Shaping a minibinder against a bacterial cupin

The target was a bacterial cupin, possibly one domain of a larger protein: MSCDNKNQKKMSTDKNLNQIFPKGEKGPDINFTGNAYNTALVDAHSTFTTAVGNVYFEPGARSNWHSHPAGQILIITDGVGYHQIEGQPIEIIKKGSVVKCPPNVRHWHGASADVGLQQLYIVPNTEKGIVKWEEAVTDEVYNKRQAN

The starting design was a minibinder of 73 residues: PKLIEIREDGKKLKQYFQLENGSVVALSVPDPDLISDEEIKDLSDESLSDEELIKKAEKAKEKYGAKITKFAQ

Here is the predicted structure of the unmutated complex.
Amino acid sequence: MSCDNKNQKKMSTDKNLNQIFPKGEKGPDINFTGNAYNTALVDAHSTFTTAVGNVYFEPGARSNWHSHPAGQILIITDGVGYHQIEGQPIEIIKKGSVVKCPPNVRHWHGASADVGLQQLYIVPNTEKGIVKWEEAVTDEVYNKRQAN
Amino acid sequence: PKLIEIREDGKKLKQYFQLENGSVVALSVPDPDLISDEEIKDLSDESLSDEELIKKAEKAKEKYGAKITKFAQ
């Protein structure tokens, strides 16, 4: 006997994730669908060429497709979300997940439909450029579950 | 850099600039009556380098109490 009948206990919606940093500033509408808030923690610098920030995505919010000339690391500190490298299935990311996107590979990330996402991003070698923003992630793409 | 978005939030004027390196800088001015139209135009000059825009934003921070937010995601 290994299963409880998991009735859909309507999980409380996004609310108070364990915020470590101030929520920060809402990102520009041209680069995000929904509300994403950013707090810069480490600015790119000529000596230490790494940018670090915290981002909170409201449920359903996500970045556009984008790539990084030197890659990007994401560390998920709370909540539930999605990450997709172009050409691969969407993967679920959650507290404790570590995501590595290789240089110049298109990807997107954001919160799940029901629960927000809190993440750190780390962009190394910023002298190579930081990010190339592309098109919005449509609802069709966002809702495409891991199905074959 | 390009000015890509302007928001008003209460009295504050928020300007979002997309830099040549792809990142975004938001400059939040708490009292836009303190900054002249010429200074606003100067910040919007698309011929500025990323470094020149950042330096002008830092001057606005010192001069007007502006806040700078950087989006390197």
């Amino acid at each position: 006997m290994s299963c409880d009948n998991k009735n859909q206990k309507k999980m409380s919606t996004d609310k108070n994730l364990n915020q470590i940093f101030p929520k920060g500033e809402k990102g520009p509408d041209i680069n995000f669908t929904g509300n994403a808030y950013n707090t810069a923690l480490v600015d790119a610098h000529s000596t230490f060429t790494t940018a670090v920030g915290n981002v909170y995505f409201e449920p359903g919010a996500r970045s556009n497709w984008h790539s990084h000339p030197a890659g990007q690391i994401l560390i998920i500190t709370d909540g539930v979300g999605y990450h997709q490298i172009e050409g691969q299935p969407i993967e679920i990311i959650k507290k404790g997940s570590v995501v590595k996107c290789p240089p110049n590979v298109r990807h997107w990330h954001g919160a799940s439909a029901d629960v927000g996402l809190q993440q750190l991003y780390i962009v190394p070698n910023t002298e190579k450029g930081i990010v190339k923003w592309e098109e919005a992630v449509t609802d069709e793409v966002y809702n495409k579950r891991q199905a074959n | 850099p390009k000015l890509i978005e302007i928001r008003e939030d209460g009295k504050k004027l928020k300007q979002y600039f997309q830099l040549e390196n792809g990142s975004v800088v938001a400059l939040s001015v708490p009292d836009p009556d303190l900054i002249s139209d010429e200074e606003i135009k100067d910040l919007s000059d698309e011929s500025l380098s990323d470094e020149e825009l950042i330096k002008k934003a830092e001057k606005a921070k010192e001069k007007y109490g502006a806040k700078i937010t950087k989006f390197a995601q």

All structures and binding effects described here were model predictions, and experiments might show something different.

The site included a target loop running from E25 through P28 into a short helix at D29, which faced binder residues I4, E5, R7, K14, Y16 and V24. The binder's tail, K70 to Q73, reached toward target D43, N38, Y121 and H109, while binder N21 and G22 made backbone hydrogen bonds with target I130, V131 and W133. Every mutation was made in the binder, starting from the best design so far.

Round 1 tried Q73->I. The terminal glutamine lay against target F32, V55, H109 and Y121 and hydrogen-bonded to N38. Predicted affinity was essentially unchanged, so glutamine stayed. Isoleucine gave up the bond to N38 but reached target S63, H66 and W133, suggesting that new packing could offset lost polar contacts.

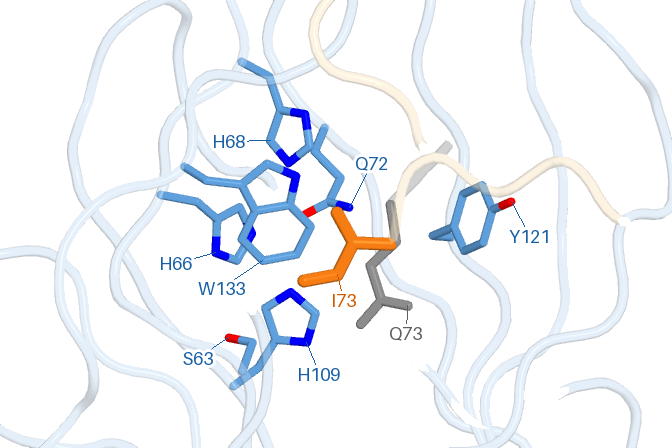
Q73->I is shown near target H66, H109 and W133, with the old side chain gray, the new one orange and target residues blue. Only one of the repeated predictions is pictured each time, with dashes for its possible hydrogen bonds; some don't hold up in repeat predictions, and the text doesn't count them.

Round 2 combined I4->E, Q18->F and Q73->L. I4 rested on target P28 and I30, Q18 grazed N31 and W133, and Q73 sat by H109. The combination was predicted to weaken binding. Although F18 reached P28 and I30, E4 hardly met the target, and L73 made no hydrogen bonds. Placing a charge beside a nonpolar patch was one plausible cost.

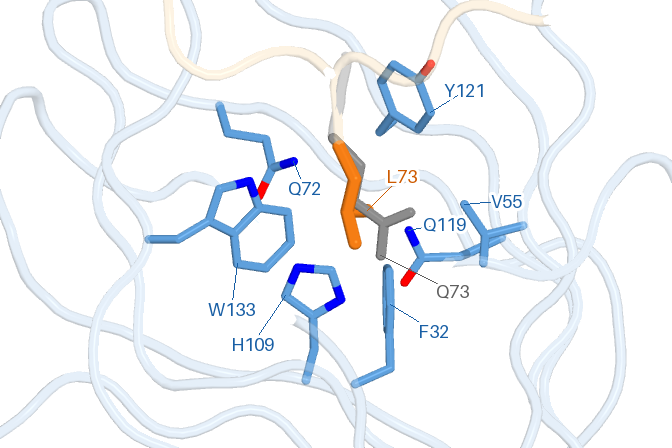
Q73->L is shown among target F32, H109, Y121 and W133.

Round 3 made S23->R, replacing a small residue that touched target I130. Predicted binding was far weaker. Arginine formed a salt bridge with target D43, but binder N21 lost its backbone hydrogen bond to I130. The long side chain may have disturbed the neighboring backbone pairing, at a price the salt bridge could not repay.

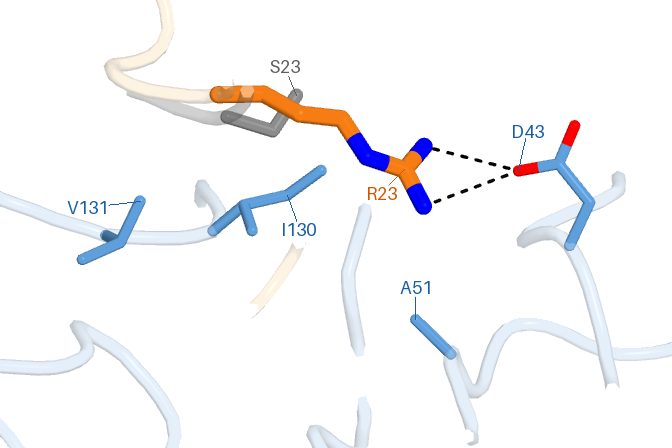
S23->R appears beside target D43, I130 and V131.

Round 4 paired E5->Q with A72->Y. E5 touched target P28 and bonded to the backbone of D29, close to that residue's negative charge, while A72 contacted only target Y121. The pair was predicted to strengthen binding, and both were carried forward. Q5 removed the repulsion and added a hydrogen bond to the D29 side chain. Y72 spread across target A40, D43, A44, A51, Y121 and I130, bonding to D43 and the A44 backbone. Either change could have supplied the gain.

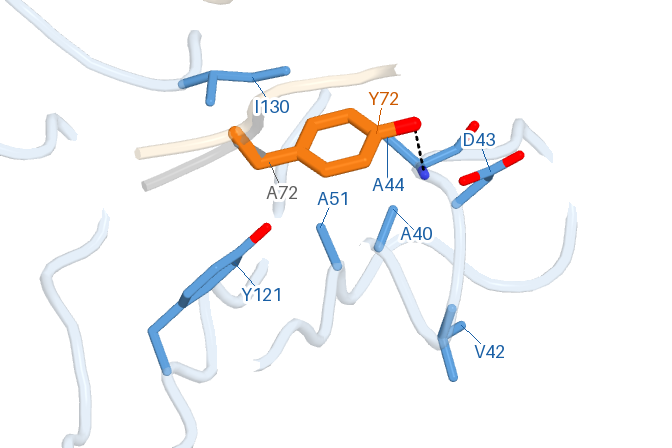
A72->Y is shown with target D43, A44, A51, Y121 and I130.

Round 5 introduced Q5->M, V24->Y and Q73->H. Q5 bonded to target D29, V24 leaned on P28, and Q73 now bonded to target Q72, H109 and Q119. This variant underperformed badly in silico. Methionine lost the D29 bonds, tyrosine left P28 for target N31 and W133, and histidine bonded only to H109. These losses probably outweighed the new contacts, though their shares could not be separated.

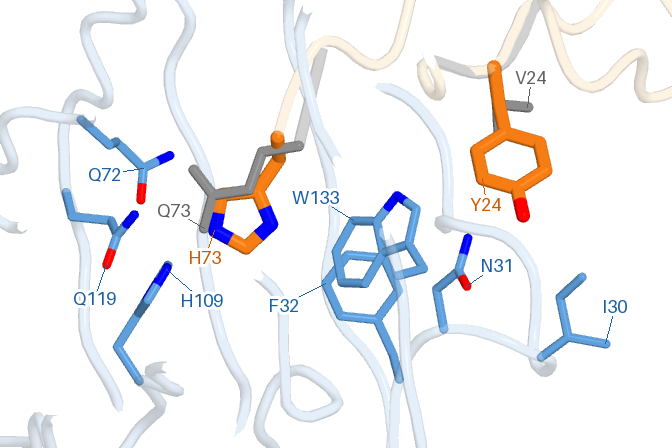
Q73->H and V24->Y appear with target N31, F32, H109 and W133.

Round 6 tested N21->D in the loop that paired with the backbone of target I130 and V131. Predicted binding held steady, and the mutation was not kept. Aspartate preserved the pairing, as might be expected for hydrogen bonds made by main-chain atoms.

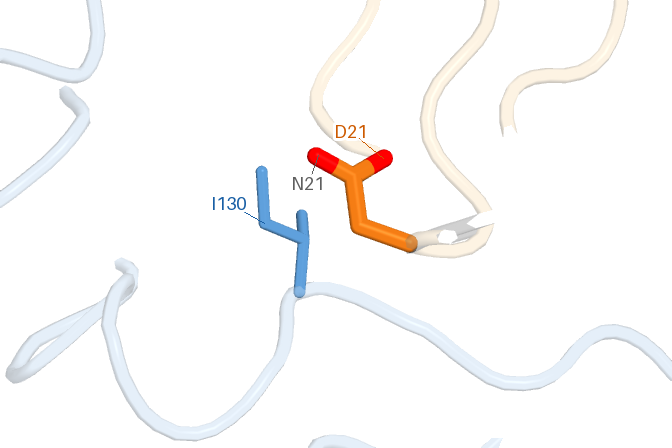
N21->D is shown next to target I130.

In round 7, K70->H replaced a lysine that formed a salt bridge with target D43. The variant performed about equally in silico, and lysine remained. Histidine simply rested against D43, which suggested that the salt bridge was replaceable.

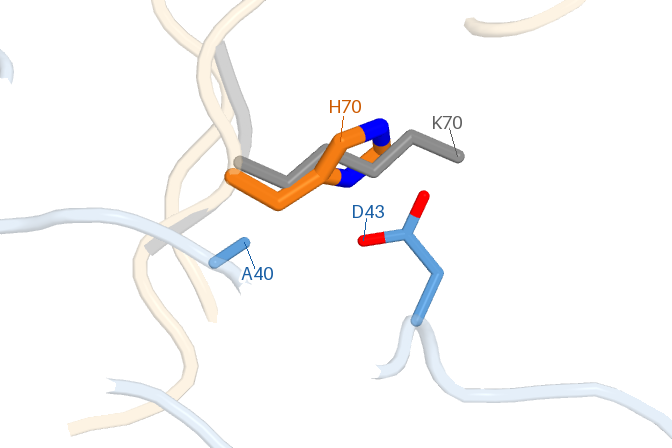
K70->H appears near target A40 and D43.

Round 8 made R7->W and K70->W. R7 lay along the like-charged target K26 and formed a salt bridge with D29, while K70 paired with D43. Predicted affinity was lower. W7 found no lasting partner, and W70 shifted to target H45. Losing both salt bridges, or accommodating the bulky rings, may have been responsible.

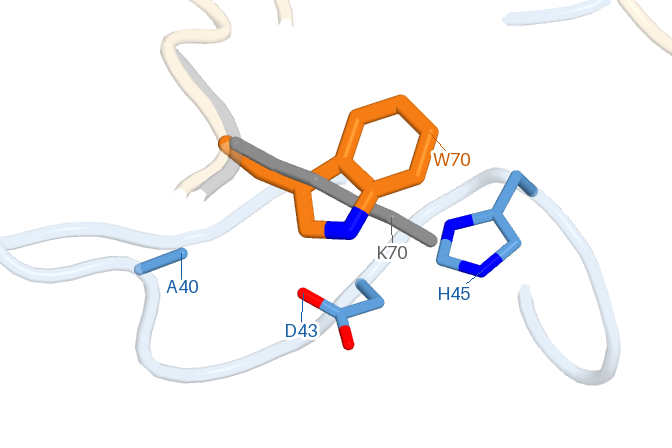
K70->W is shown with target A40, D43 and H45.

Round 9 combined R7->W, Q18->M and Y72->Q. R7 contacted target K26 and D29, Q18 brushed N31 and W133, and Y72 occupied the surface around D43. Predicted affinity barely moved, and none was retained. W7 was again disengaged, M18 settled on W133, and the new glutamine kept the hydrogen bonds to target D43 and the A44 backbone. Those bonds may have mattered more than the ring, although M18 could have masked a loss.

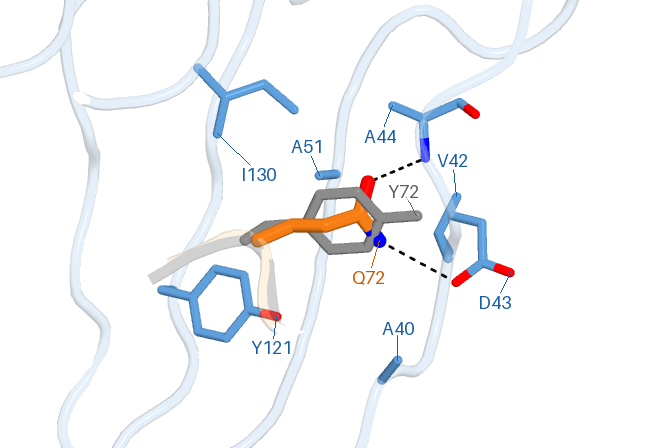
Y72->Q appears among target D43, A44, A51 and I130.

Round 10 tried Q5->Y alone, changing the residue that bonded to both the side chain and backbone of target D29. The mutation was predicted to impair binding. Tyrosine kept only the backbone bond and moved onto target P28, which binder I4 no longer touched. Binder Y16 also lost its bond to the target K26 backbone, so the ring appeared to unsettle its neighbors.

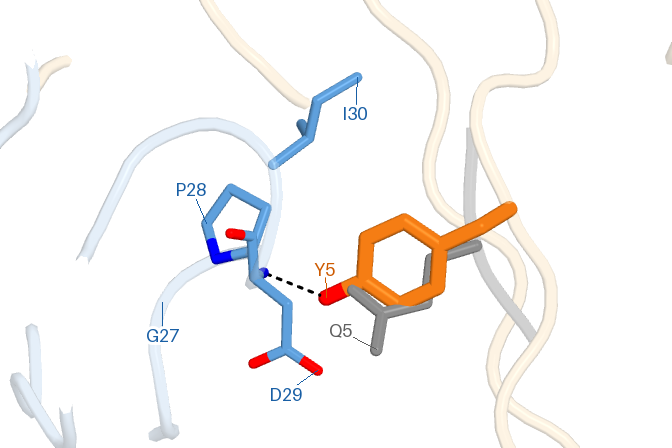
Q5->Y is shown beside target P28, D29 and I30.

Round 11 made F71->L. The phenylalanine covered target E25, K26, G27 and N38. Computed binding was comparable, and F71 stayed. Leucine reached only N38, but binder K14, Y16 and A26 gained contacts with E25, perhaps compensating for the smaller side chain.

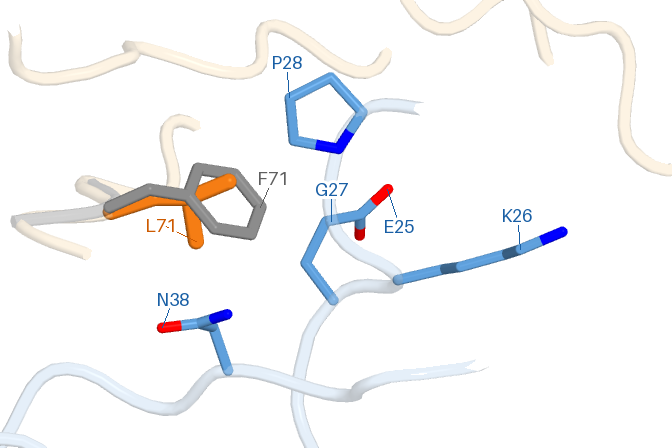
F71->L appears with target E25, K26, G27 and N38.

Round 12 paired Q5->S with K70->G, altering the partners of target D29 and D43, respectively. Predicted affinity was much lower. Serine made no stable contact, glycine offered only a backbone bond to target N38, and binder Y72 lost its bond to target A44. Serine was probably too short for D29, and the flexibility of glycine may have loosened the tail.

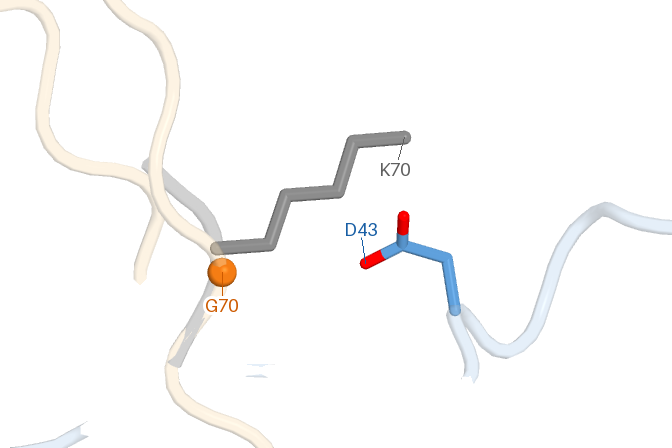
K70->G is shown near target D43.

Round 13 introduced Q5->N, R7->K and Q18->A. Q5 and R7 both engaged target D29, while Q18 only skimmed N31 and W133. The variant underperformed in silico. K7 preserved the salt bridge, but neither N5 nor A18 held on to the target. Asparagine carried the same amide as glutamine on a shorter arm, so lost reach was a plausible, though not isolated, cause.

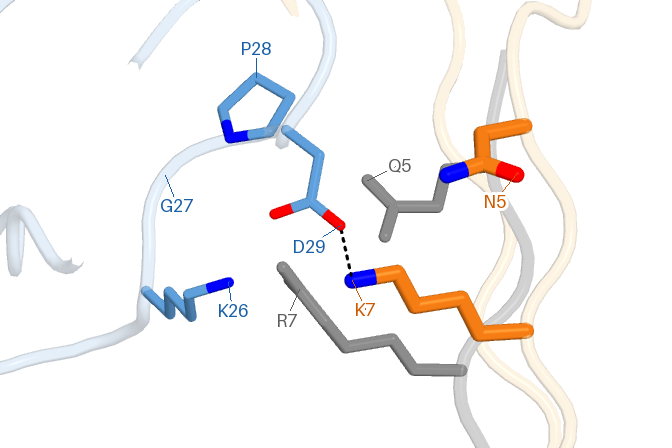
R7->K and Q5->N appear along target K26, P28 and D29.

Round 14 combined I4->Y, F71->L and Q73->I. I4 touched target P28, F71 covered the E25 loop and N38, and Q73 bonded to target Q72, H109 and Q119. Together they were predicted to weaken binding greatly. Y4 reached P28 and I30, L71 kept only N38, I73 packed without hydrogen bonds, and binder Q5 lost target D29 entirely. Each tail mutation had been tolerated alone, which cast suspicion on Y4, though their costs could have emerged in combination.

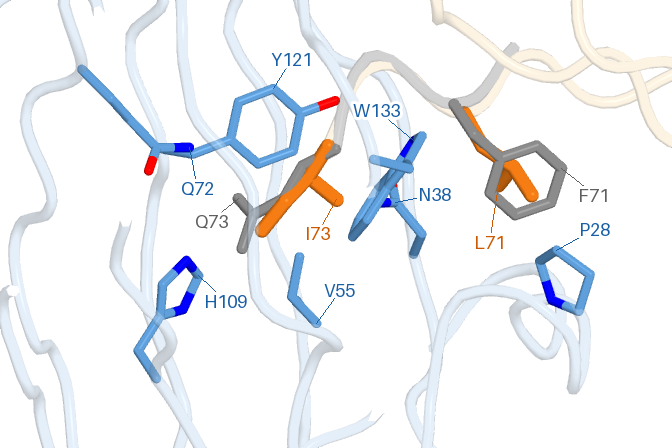
Q73->I and F71->L are shown with target N38, H109, Y121 and W133.

Round 15 tested S28->I at a strand position that had no persistent contact with the target. Predicted binding was stronger, and this became the best design so far. Isoleucine reached target E25. A glutamate has nonpolar carbons below its charged tip, and covering them may have helped, as may the preference of isoleucine for strands.

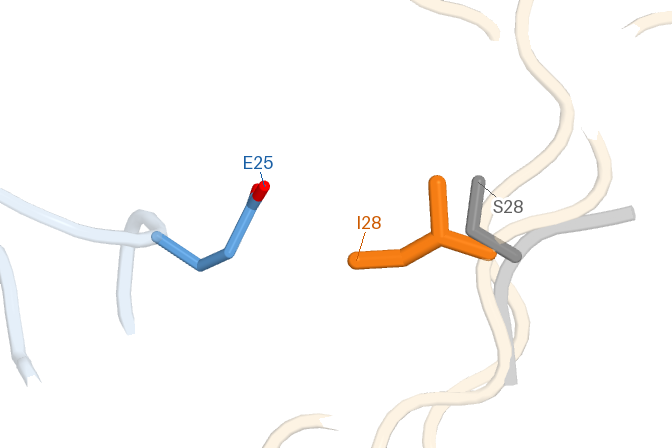
S28->I appears next to target E25.

In round 16, Q73->F replaced a glutamine that bonded to target H109 and Q119 and lay against Y121. There was no appreciable change in predicted affinity, so Q73 remained. Phenylalanine nestled among target F32, V55, Y121 and W133, apparently another even trade of hydrogen bonds for nonpolar packing.

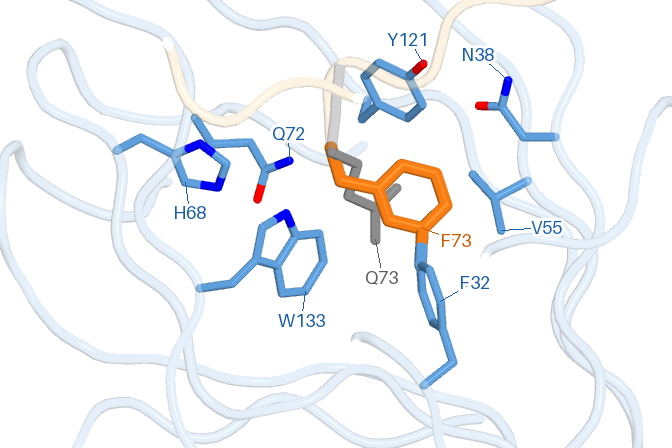
Q73->F is shown among target F32, V55, Y121 and W133.

Round 17 made Q15->L, A26->L and K70->H. Neither Q15 nor A26 had a regular target partner, while K70 paired with target D43. The set was predicted to improve binding, and all three were kept. L26 met target E25, H70 made a backbone bond to target N38, and L15 stayed out of contact. Binder R7 lost its salt bridge to target D29. Since K70->H alone had been neutral earlier, extra packing on E25 was a reasonable explanation, but an effect of L15 on the fold could not be excluded.

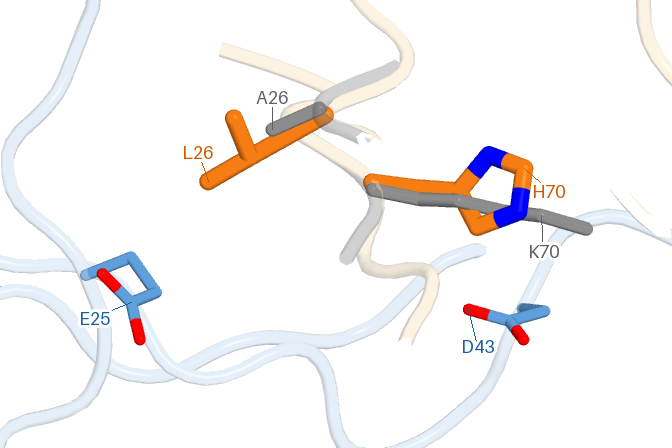
K70->H and A26->L appear with target E25 and D43.

Round 18 combined Q5->Y, K14->R and F71->H. Q5 bonded to target D29, K14 formed a salt bridge with E25, and F71 spanned E25 to P28 as well as N38. Predicted binding was weaker. R14 kept the salt bridge, but Y5 lost the D29 backbone bond, and H71 covered less of the loop despite bonding to the N38 backbone. As in round 10, tyrosine took up target P28 while a binder neighbor, here V24, lost it, again suggesting crowding.

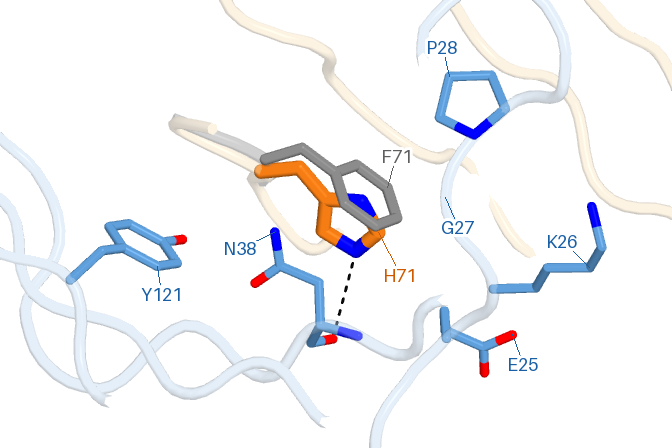
F71->H is shown beside target E25, P28 and N38.

Round 19 tried A57->L in a binder helix that made no steady contact with the target. Predicted affinity stayed about level, and alanine was retained. Leucine did not engage the target either, so the interface probably had little to gain or lose.

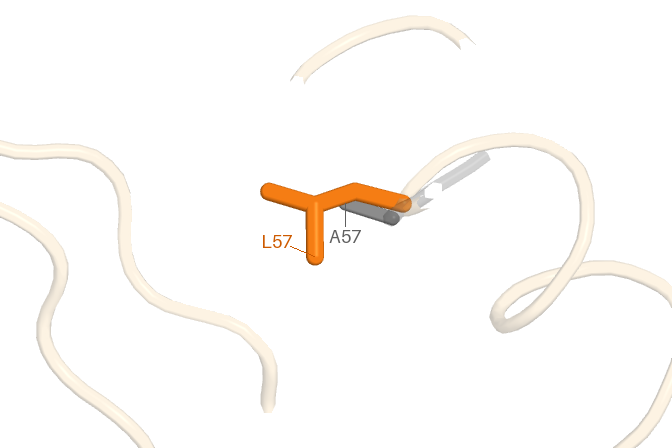
A57->L is shown with no target residue close enough to draw.

The best design overall came from round 17 and carried E5->Q, Q15->L, A26->L, S28->I, K70->H and A72->Y. It far outperformed the starting design in silico, and its interface was modelled with confidence.

Its sequence was: PKLIQIREDGKKLKLYFQLENGSVVLLIVPDPDLISDEEIKDLSDESLSDEELIKKAEKAKEKYGAKITHFYQ

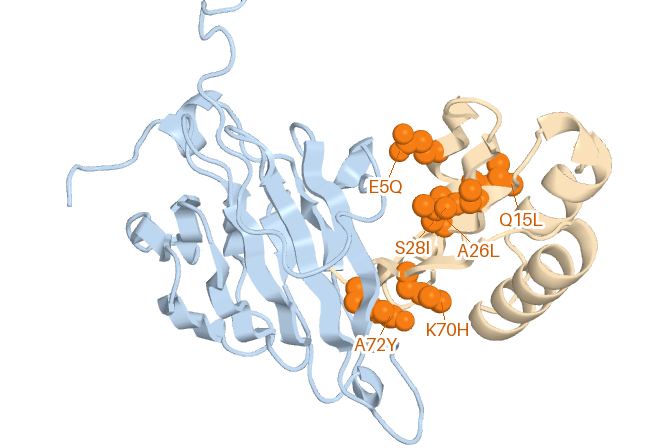
The whole final complex is shown with the target pale blue, the binder pale orange and side chains that differ from the start as orange spheres.

Taken together, the predictions favored a binder that closely covered the target from E25 to D29. That meant nonpolar side chains at binder positions 26 and 28 against target E25, with K14 supplying the opposite charge, and binder I4, Y16, V24 and F71 gathered around target P28. At binder position 5 they favored glutamine, uncharged and long enough to bond with both the side chain and backbone of target D29. Every variant that replaced it had lower predicted affinity, although only tyrosine was tested alone.

In the binder's tail, the predictions favored a residue at position 72 able to hydrogen-bond with target D43 and the A44 backbone, as tyrosine and glutamine both did. Its neighbors were more forgiving when changed singly: position 70 accepted histidine, 71 leucine, and 73 isoleucine or phenylalanine. The backbone pairing of binder position 21 with target I130 and V131 appeared worth protecting, with a small residue nearby at 23.

The clearest things to avoid were arginine at binder position 23 and tyrosine at 5. Glutamate or tyrosine at 4, tyrosine at 24, and glycine or tryptophan at 70 were also suspect, though seen only in combinations. On this surface, the predictions favored added packing that left the hydrogen bonds to target D29 and I130 in place.